# Side-chain swaps in a nanobody against an anti-sigma factor antagonist

The starting design was a 121-residue nanobody: QVQLQESGGGLEQPGGSLRLSCATSGVTDNINKLGWYRQAPGKQRELVATFNSGGTTNYADFVEGRFTISRDNAKNTVYLQMNGLRPEDTAVYYCHAEERTSSDSWGIIYWGQGTQVTVSS

Its target was an anti-sigma factor antagonist from Cyanobacteriota: MMSTQEFQLILLQPPERLDENGGSALETQLARLLPQKQALWVIDLAQVDFMDSAGLVSLVSGLKSARQIGCRLVLCNVQASVRLVLELTQLDSVFEIFDSL

Predicted structure:
């Protein structure tokens, strides 16, 4: 839950799979949004039930890109299968993860 | 890129009126919904009024004809005229845009910073 915001919130809702194709699509959308400074980027993973190493690399690349322009990137609605991948790679401590927006 | 900035909120008495403004920039043909949501303390954001693709409007049932959404394309501004204000209309009002990407399964949602509307008794 967020109160009155100091900046614009941008929510991305990737579909079913963060694999090579899904990850590439995510990178494409994030690259389009890069010039939008002072935004909170939220990746809503509610529909995502699968993630492999290619998808994970794309998420990390997105986080790096957001940090380079001074934006926060957060994850929400992380399903158990995806949560496990993040935990096994120790990236659950790197990403800001919320149960819901 | 899409940016949304709300203004026009304030304190009003029951039965009073306010007009909210949302200055828009970067709105392209990909934006298929544009309008207003609100969030009262401790509640989820709920739709108030939107323009949909094709130019049709959609209002939440609680509006009951009291609010009117409009826009001025020359000024890149969307308005919400709020008449007959009630204490239950007290909330932060957010300008809201939805973008459809080239993939029909992708959604991008933009929210402005919000403007406070308070209706006292």

Numbering is sequential along each chain, not by an antibody scheme. The binder lay along a target strand, with Gly107, Ile109 and Trp111 bonding backbone to backbone with target Gln13, Leu11 and Leu9. In CDR3, Trp106 rested between that strand and a helix, while Glu99 formed a salt bridge with target Arg32. All structures and outcomes here were computed, and none was tested by experiment.

## E99S and W106H

These swaps replaced the partner of target Arg32 and the tryptophan covering target Leu12 through Pro15, Ala25, Leu26 and Gln29. With both made, the nanobody was predicted to bind far worse. No reliable pose emerged, perhaps because charge and nonpolar surface were lost together. The start remained the incumbent, the best design so far.

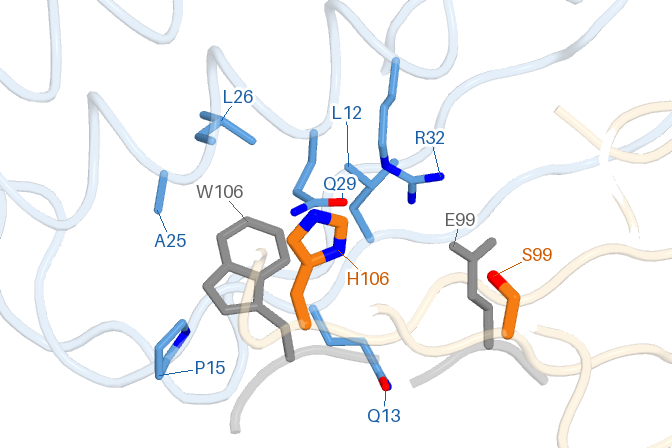
W106H and E99S overlaid on the earlier pose near target Leu26 and Arg32, with old side chains gray, new ones orange and target residues blue. Each close-up shows one of several predicted models, with close polar atoms joined by dashes; the description keeps to bonds found in a majority of the models.

## T28N and I109Q

Thr28 in CDR1 had no stable contact, while Ile109 lay against target Leu11. Predicted affinity went up, making this mutant the incumbent. Gln109 kept the packing and backbone bond and added a hydrogen bond to target Gln13. That bond may explain the gain, although the swap was not tested apart from Asn28, which found no partner.

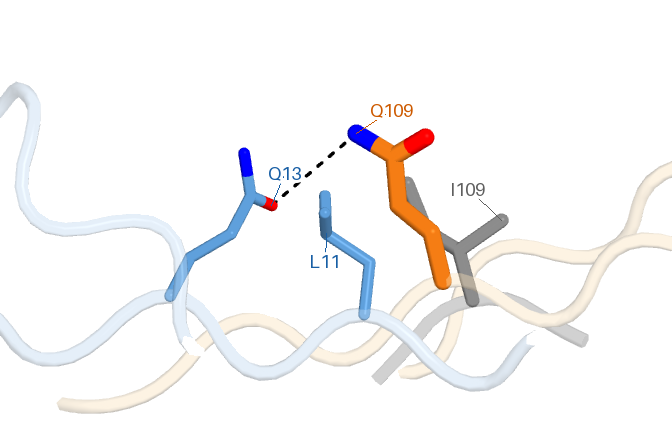
I109Q beside target Leu11 and Gln13.

## T57I, I108T and Q109S

Thr57 in CDR2 lacked a steady partner, Ile108 touched target Leu33, and Gln109 engaged target Leu11 and Gln13. Once these were swapped, the modelled interaction was undermined. Thr108 bonded to target Arg32, but Ser109 and Gly107 made no bonds to target Gln13, losses that new bonds elsewhere apparently could not repay.

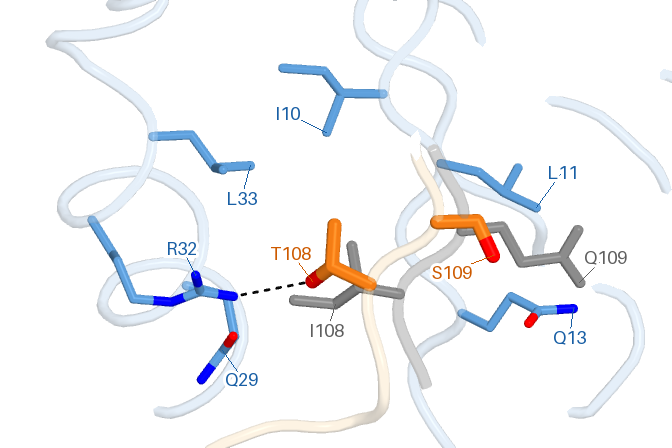
Q109S and I108T near target Gln13, Arg32 and Leu33.

## S105E and G107L

Ser105 grazed target Pro15, and Gly107 paired with target Gln13. The mutant was predicted to be affinity-lowering. Glu105 packed against the proline and Leu107 kept the backbone bond, so the contacts did not explain the decline.

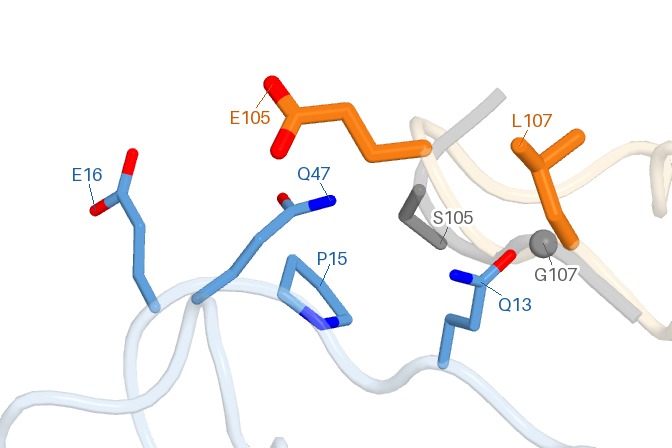
G107L and S105E near target Gln13 and Pro15.

## G107H and Y110E

Gly107 bonded to target Gln13, and Tyr110 leaned on target Ile10. The swaps pushed predicted binding sharply downward, leaving no dependable pose. A carboxylate probably suited the nonpolar isoleucine poorly, though histidine could also have crowded the strand.

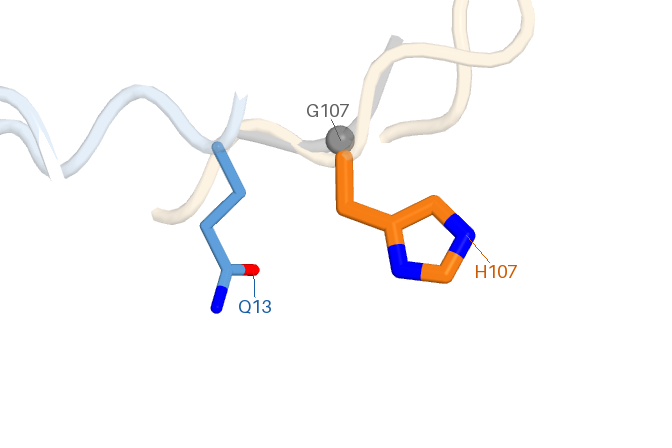
G107H beside target Gln13.

## E99I, I108V and Y110R

The old side chains met target Arg32, Leu33 and Ile10, respectively. This mutant showed greatly reduced computed binding and could not be placed reliably. Removing an acid and adding a base near the target's arginine may have compounded a loss of packing.

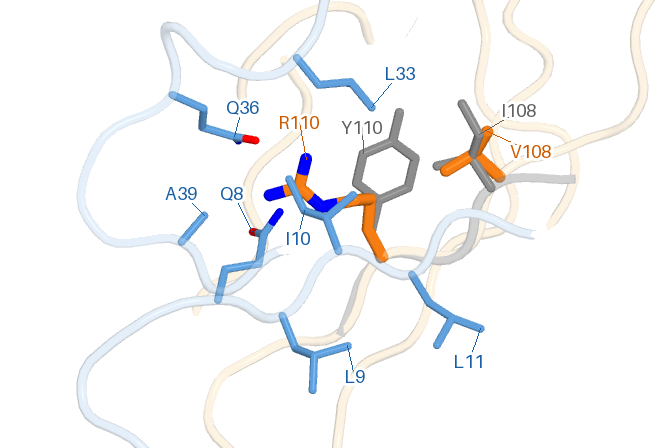
Y110R and I108V overlaid on the earlier pose near target Ile10 and Leu33.

## T101Y and S105G

In CDR3, Thr101 brushed target Gln29 and Ser105 brushed target Pro15. With these swaps, the nanobody was expected to bind better, and it became the incumbent. Both new residues grazed target Gln13, and Trp106 regained the packing there that it had shown at the start. Glycine's flexibility may have helped the loop settle, but neither swap was isolated.

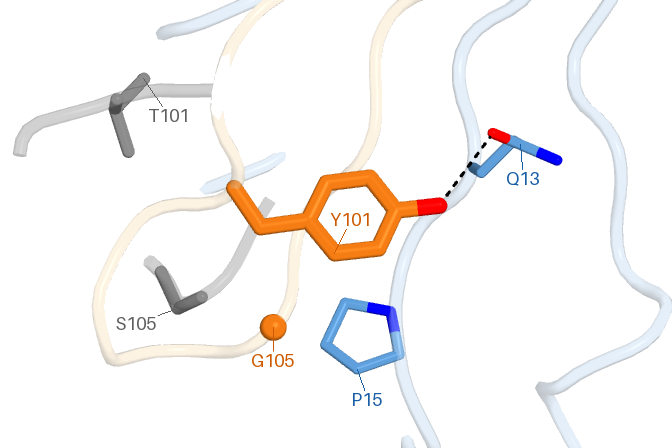
T101Y and S105G near target Gln13 and Pro15, with the old binder overlaid on the new pose.

## D104T, W106Q and Y110G

Asp104 skimmed target Pro15, Trp106 filled the patch between strand and helix, and Tyr110 covered target Ile10. Predicted affinity went down steeply, with no trustworthy pose. Losing both aromatic side chains probably removed too much nonpolar surface.

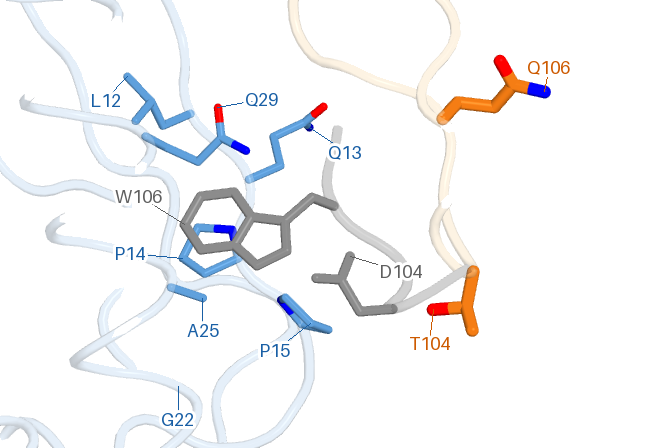
W106Q and D104T overlaid on the earlier pose near target Leu12, Pro15 and Ala25.

## G107K and I108P

Gly107 paired with target Gln13, and Ile108 rested on target Leu33. After the swaps, the modelled interaction was severely undermined and its geometry uncertain. Proline restricts the backbone and may have disrupted strand pairing, though lysine could have contributed.

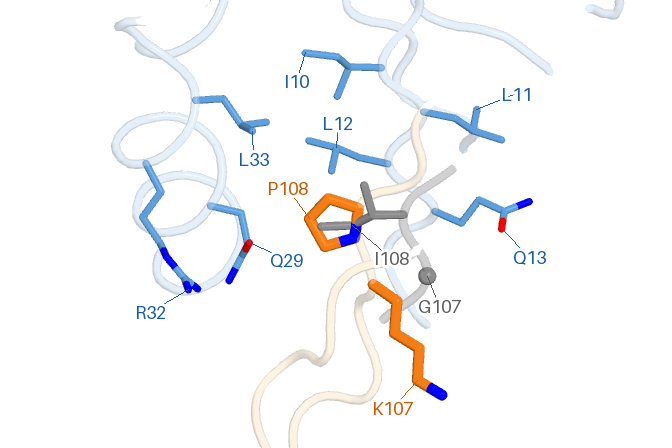
I108P and G107K near target Leu11, Gln13 and Leu33.

## E99L, I108Y and Y110W

These swaps altered the partners of target Arg32, Leu33 and Ile10. The computation classed the mutant as affinity-lowering. Tyr108 reached target Leu12 and Gln29, and Trp110 stayed on target Ile10. However, the salt bridge vanished, and Trp106 and Gln109 lost contacts with target Gln13, which plausibly outweighed the gains.

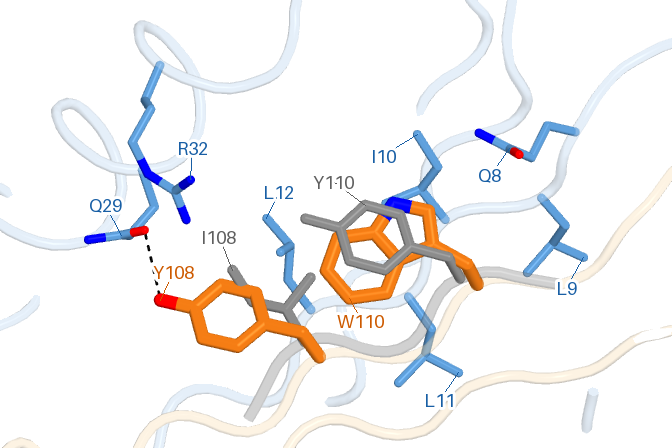
I108Y and Y110W near target Ile10, Leu12 and Gln29.

## G105L, W106N and G107T

Gly105 lightly touched target Gln13 and Pro15, Trp106 covered the adjoining patch, and Gly107 paired with the strand. Predicted binding moved essentially nowhere, and the incumbent stayed.

Leu105 packed against target Pro15, Asn106 hydrogen-bonded to target Gln13 and Gln29, and Tyr101 and Asp104 engaged target Arg32 and Gln29, respectively. This more polar arrangement apparently offset losing the salt bridge, the backbone bond at 107 and Ile108's contact with target Leu33.

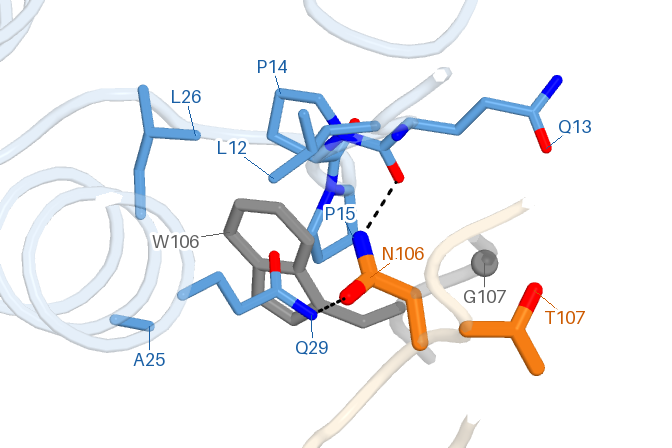
W106N and G107T near target Gln13 and Gln29.

## G105R and I108Y

Gly105 grazed target Gln13 and Pro15, while Ile108 met target Leu33. The mutant showed much reduced binding in the model. Arg105 found no lasting partner, and Tyr108 packed broadly across strand and helix, yet Trp106 and Gly107 lost their hold on target Gln13. The larger ring may have displaced its neighbours.

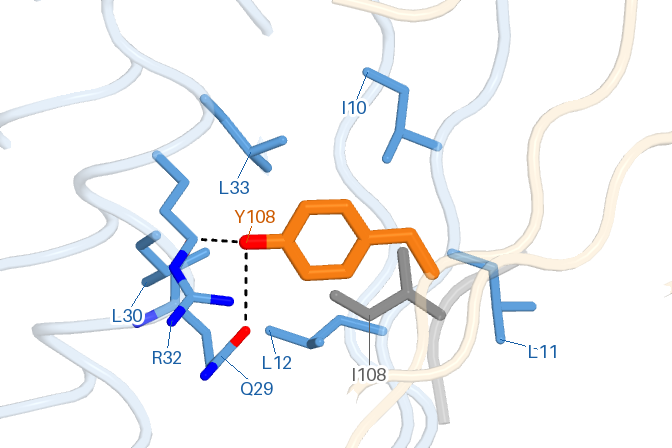
I108Y among target Ile10, Leu12, Gln29, Arg32 and Leu33.

## D104E and G107S

Asp104 just reached target Pro15, and Gly107 bonded to target Gln13. With both swapped, the nanobody was predicted to bind worse. Ser107 kept the bond and Glu104 remained peripheral, while binder Gln1 replaced Ile108 against target Leu33. A shift in seating may have been responsible.

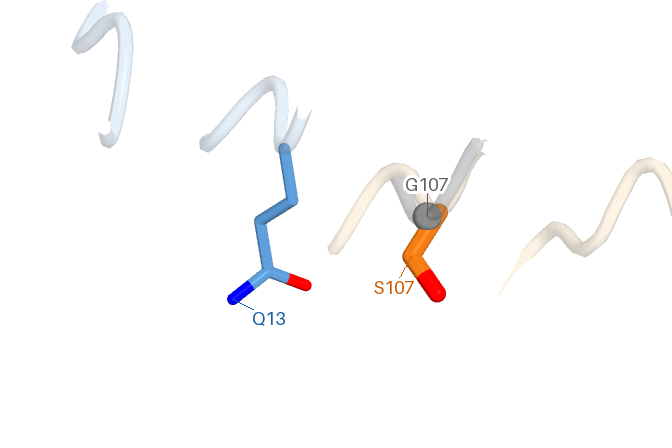
G107S beside target Gln13.

## E99Q, Y101T and W106Y

Glu99 paired with target Arg32, Tyr101 brushed target Gln13, and Trp106 spanned strand and helix. Predicted affinity went down. Neither Gln99 nor Thr101 held a contact, Tyr106 missed target Leu12 and Ala25, and Ile108 moved from target Leu33 to Leu12. Lost charge and thinner packing were both plausible causes.

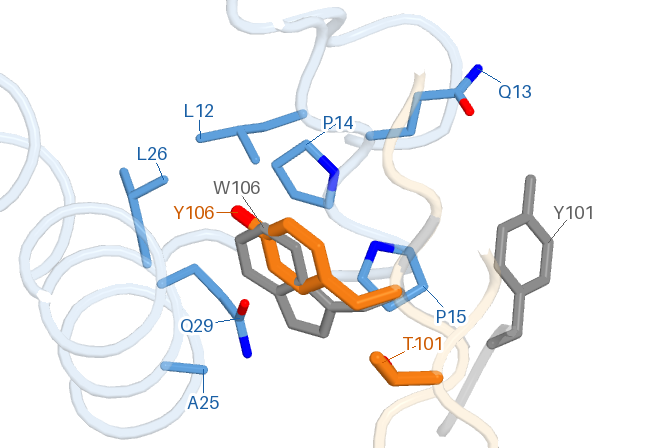
W106Y and Y101T near target Leu12, Pro15 and Leu26.

## S102P, W106I and Y110I

Ser102 had no stable contact, Trp106 covered its broad patch, and Tyr110 lay on target Ile10. Once these swaps were made, the computed interaction was strengthened, giving a new incumbent.

Ile106 fitted against nonpolar target Leu12, Pro14, Ala25 and Leu26, while Ile110 made only glancing contacts. Ile108 gained target Leu12, and framework Val2 packed against target Leu33 and bonded to the backbone of target Leu34. Smaller side chains may have allowed closer seating, and Pro102, still without a partner, may have stiffened the loop. Their contributions could not be separated.

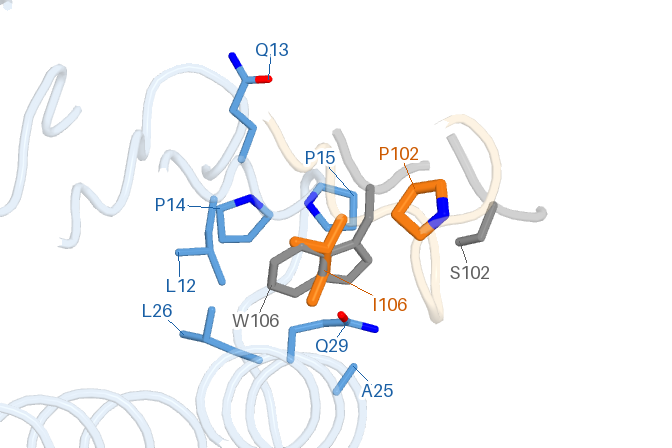
W106I and S102P with target Leu12, Pro14, Ala25 and Leu26.

## E99D and Q109L

Glu99 bridged to target Arg32, and the Gln109 side chain bonded to target Gln13. The swaps drove predicted binding far downward. The shorter Asp99 scarcely reached the arginine, and Leu109 held target Leu11 but could not make the side-chain bond. Both reach and polarity seemed to matter.

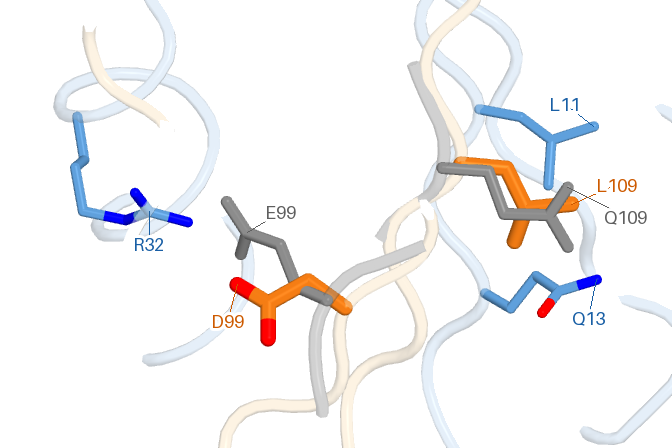
Q109L and E99D near target Leu11, Gln13 and Arg32.

## N28D, S103G and I108Y

Asn28 grazed target Arg32, Ser103 had no steady partner, and Ile108 nestled against target Leu12, Gln29 and Leu33. The mutant was modelled as affinity-lowering. Asp28 gained a salt bridge to the arginine and Ile106 added contacts, but Tyr108 kept only target Leu33, and Gln109 stopped packing against target Leu11. Tyrosine may again have disturbed the fit along the strand.

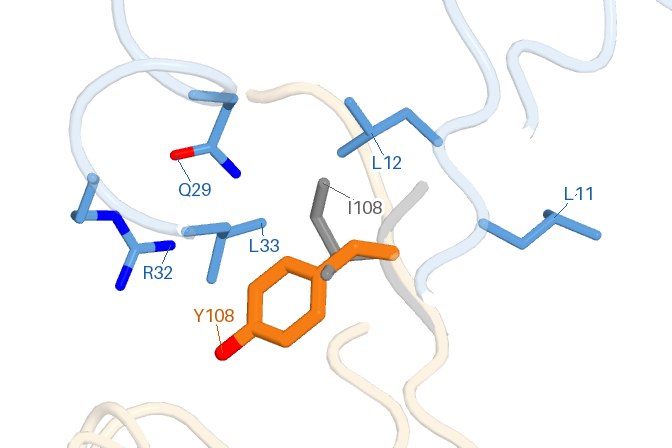
I108Y near target Leu12, Gln29 and Leu33.

## G26L and G105S

Gly26 in CDR1 skimmed target Arg32, and Gly105 skimmed target Gln13 and Pro15. This mutant showed reduced predicted binding. Leu26 brushed target Leu34 and Ser105 brushed target Ala25, contacts too faint to explain the result.

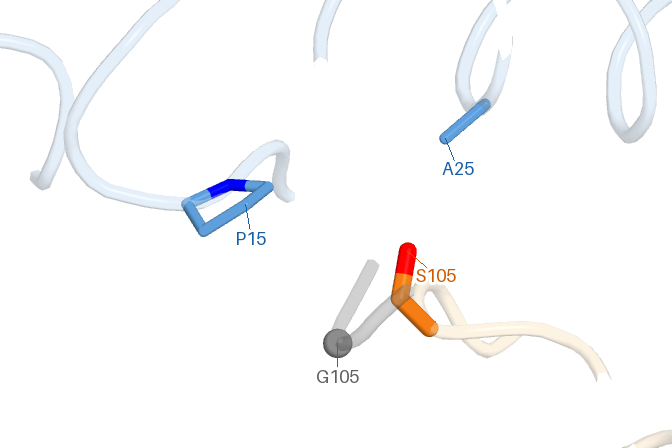
G105S near target Pro15 and Ala25.

## The design carrying T28N, T101Y, S102P, S105G, W106I, I109Q and Y110I

The best design overall had a confidently modelled interface and was predicted to bind far better than the start: QVQLQESGGGLEQPGGSLRLSCATSGVNDNINKLGWYRQAPGKQRELVATFNSGGTTNYADFVEGRFTISRDNAKNTVYLQMNGLRPEDTAVYYCHAEERYPSDGIGIQIWGQGTQVTVSS

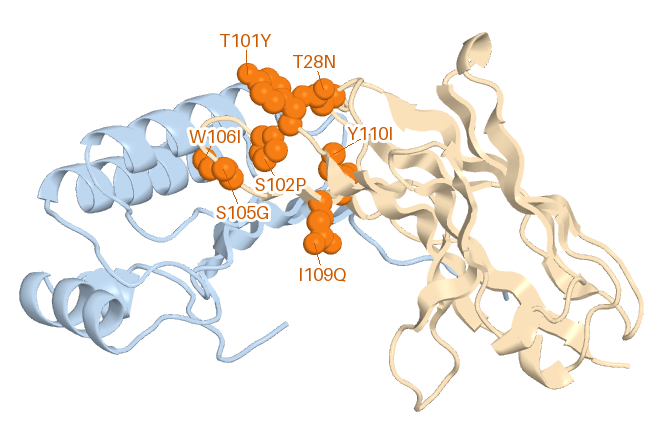
The final complex, with the target pale blue, the binder pale orange and side chains that differ from the start as orange spheres.

## What this target wants from a binder

The predictions favored backbone pairing from binder positions 107, 109 and 111 to target Gln13, Leu11 and Leu9, supported by the binder's N-terminus. They favored long polar side chains at two sites: glutamate at 99 for target Arg32 and glutamine at 109 for target Gln13. Isoleucines at 106 and 108 suited the nonpolar surface between strand and helix, although a rearranged loop with Asn106 matched an earlier incumbent. Position 110 fared best as a hydrophobic residue and did not need a ring.

Because swaps came in groups, the cautions are inferences. The predictions favored keeping Gly107, and disfavored shortening or neutralizing Glu99, placing tyrosine or proline at 108, and putting a charge or glycine at 110.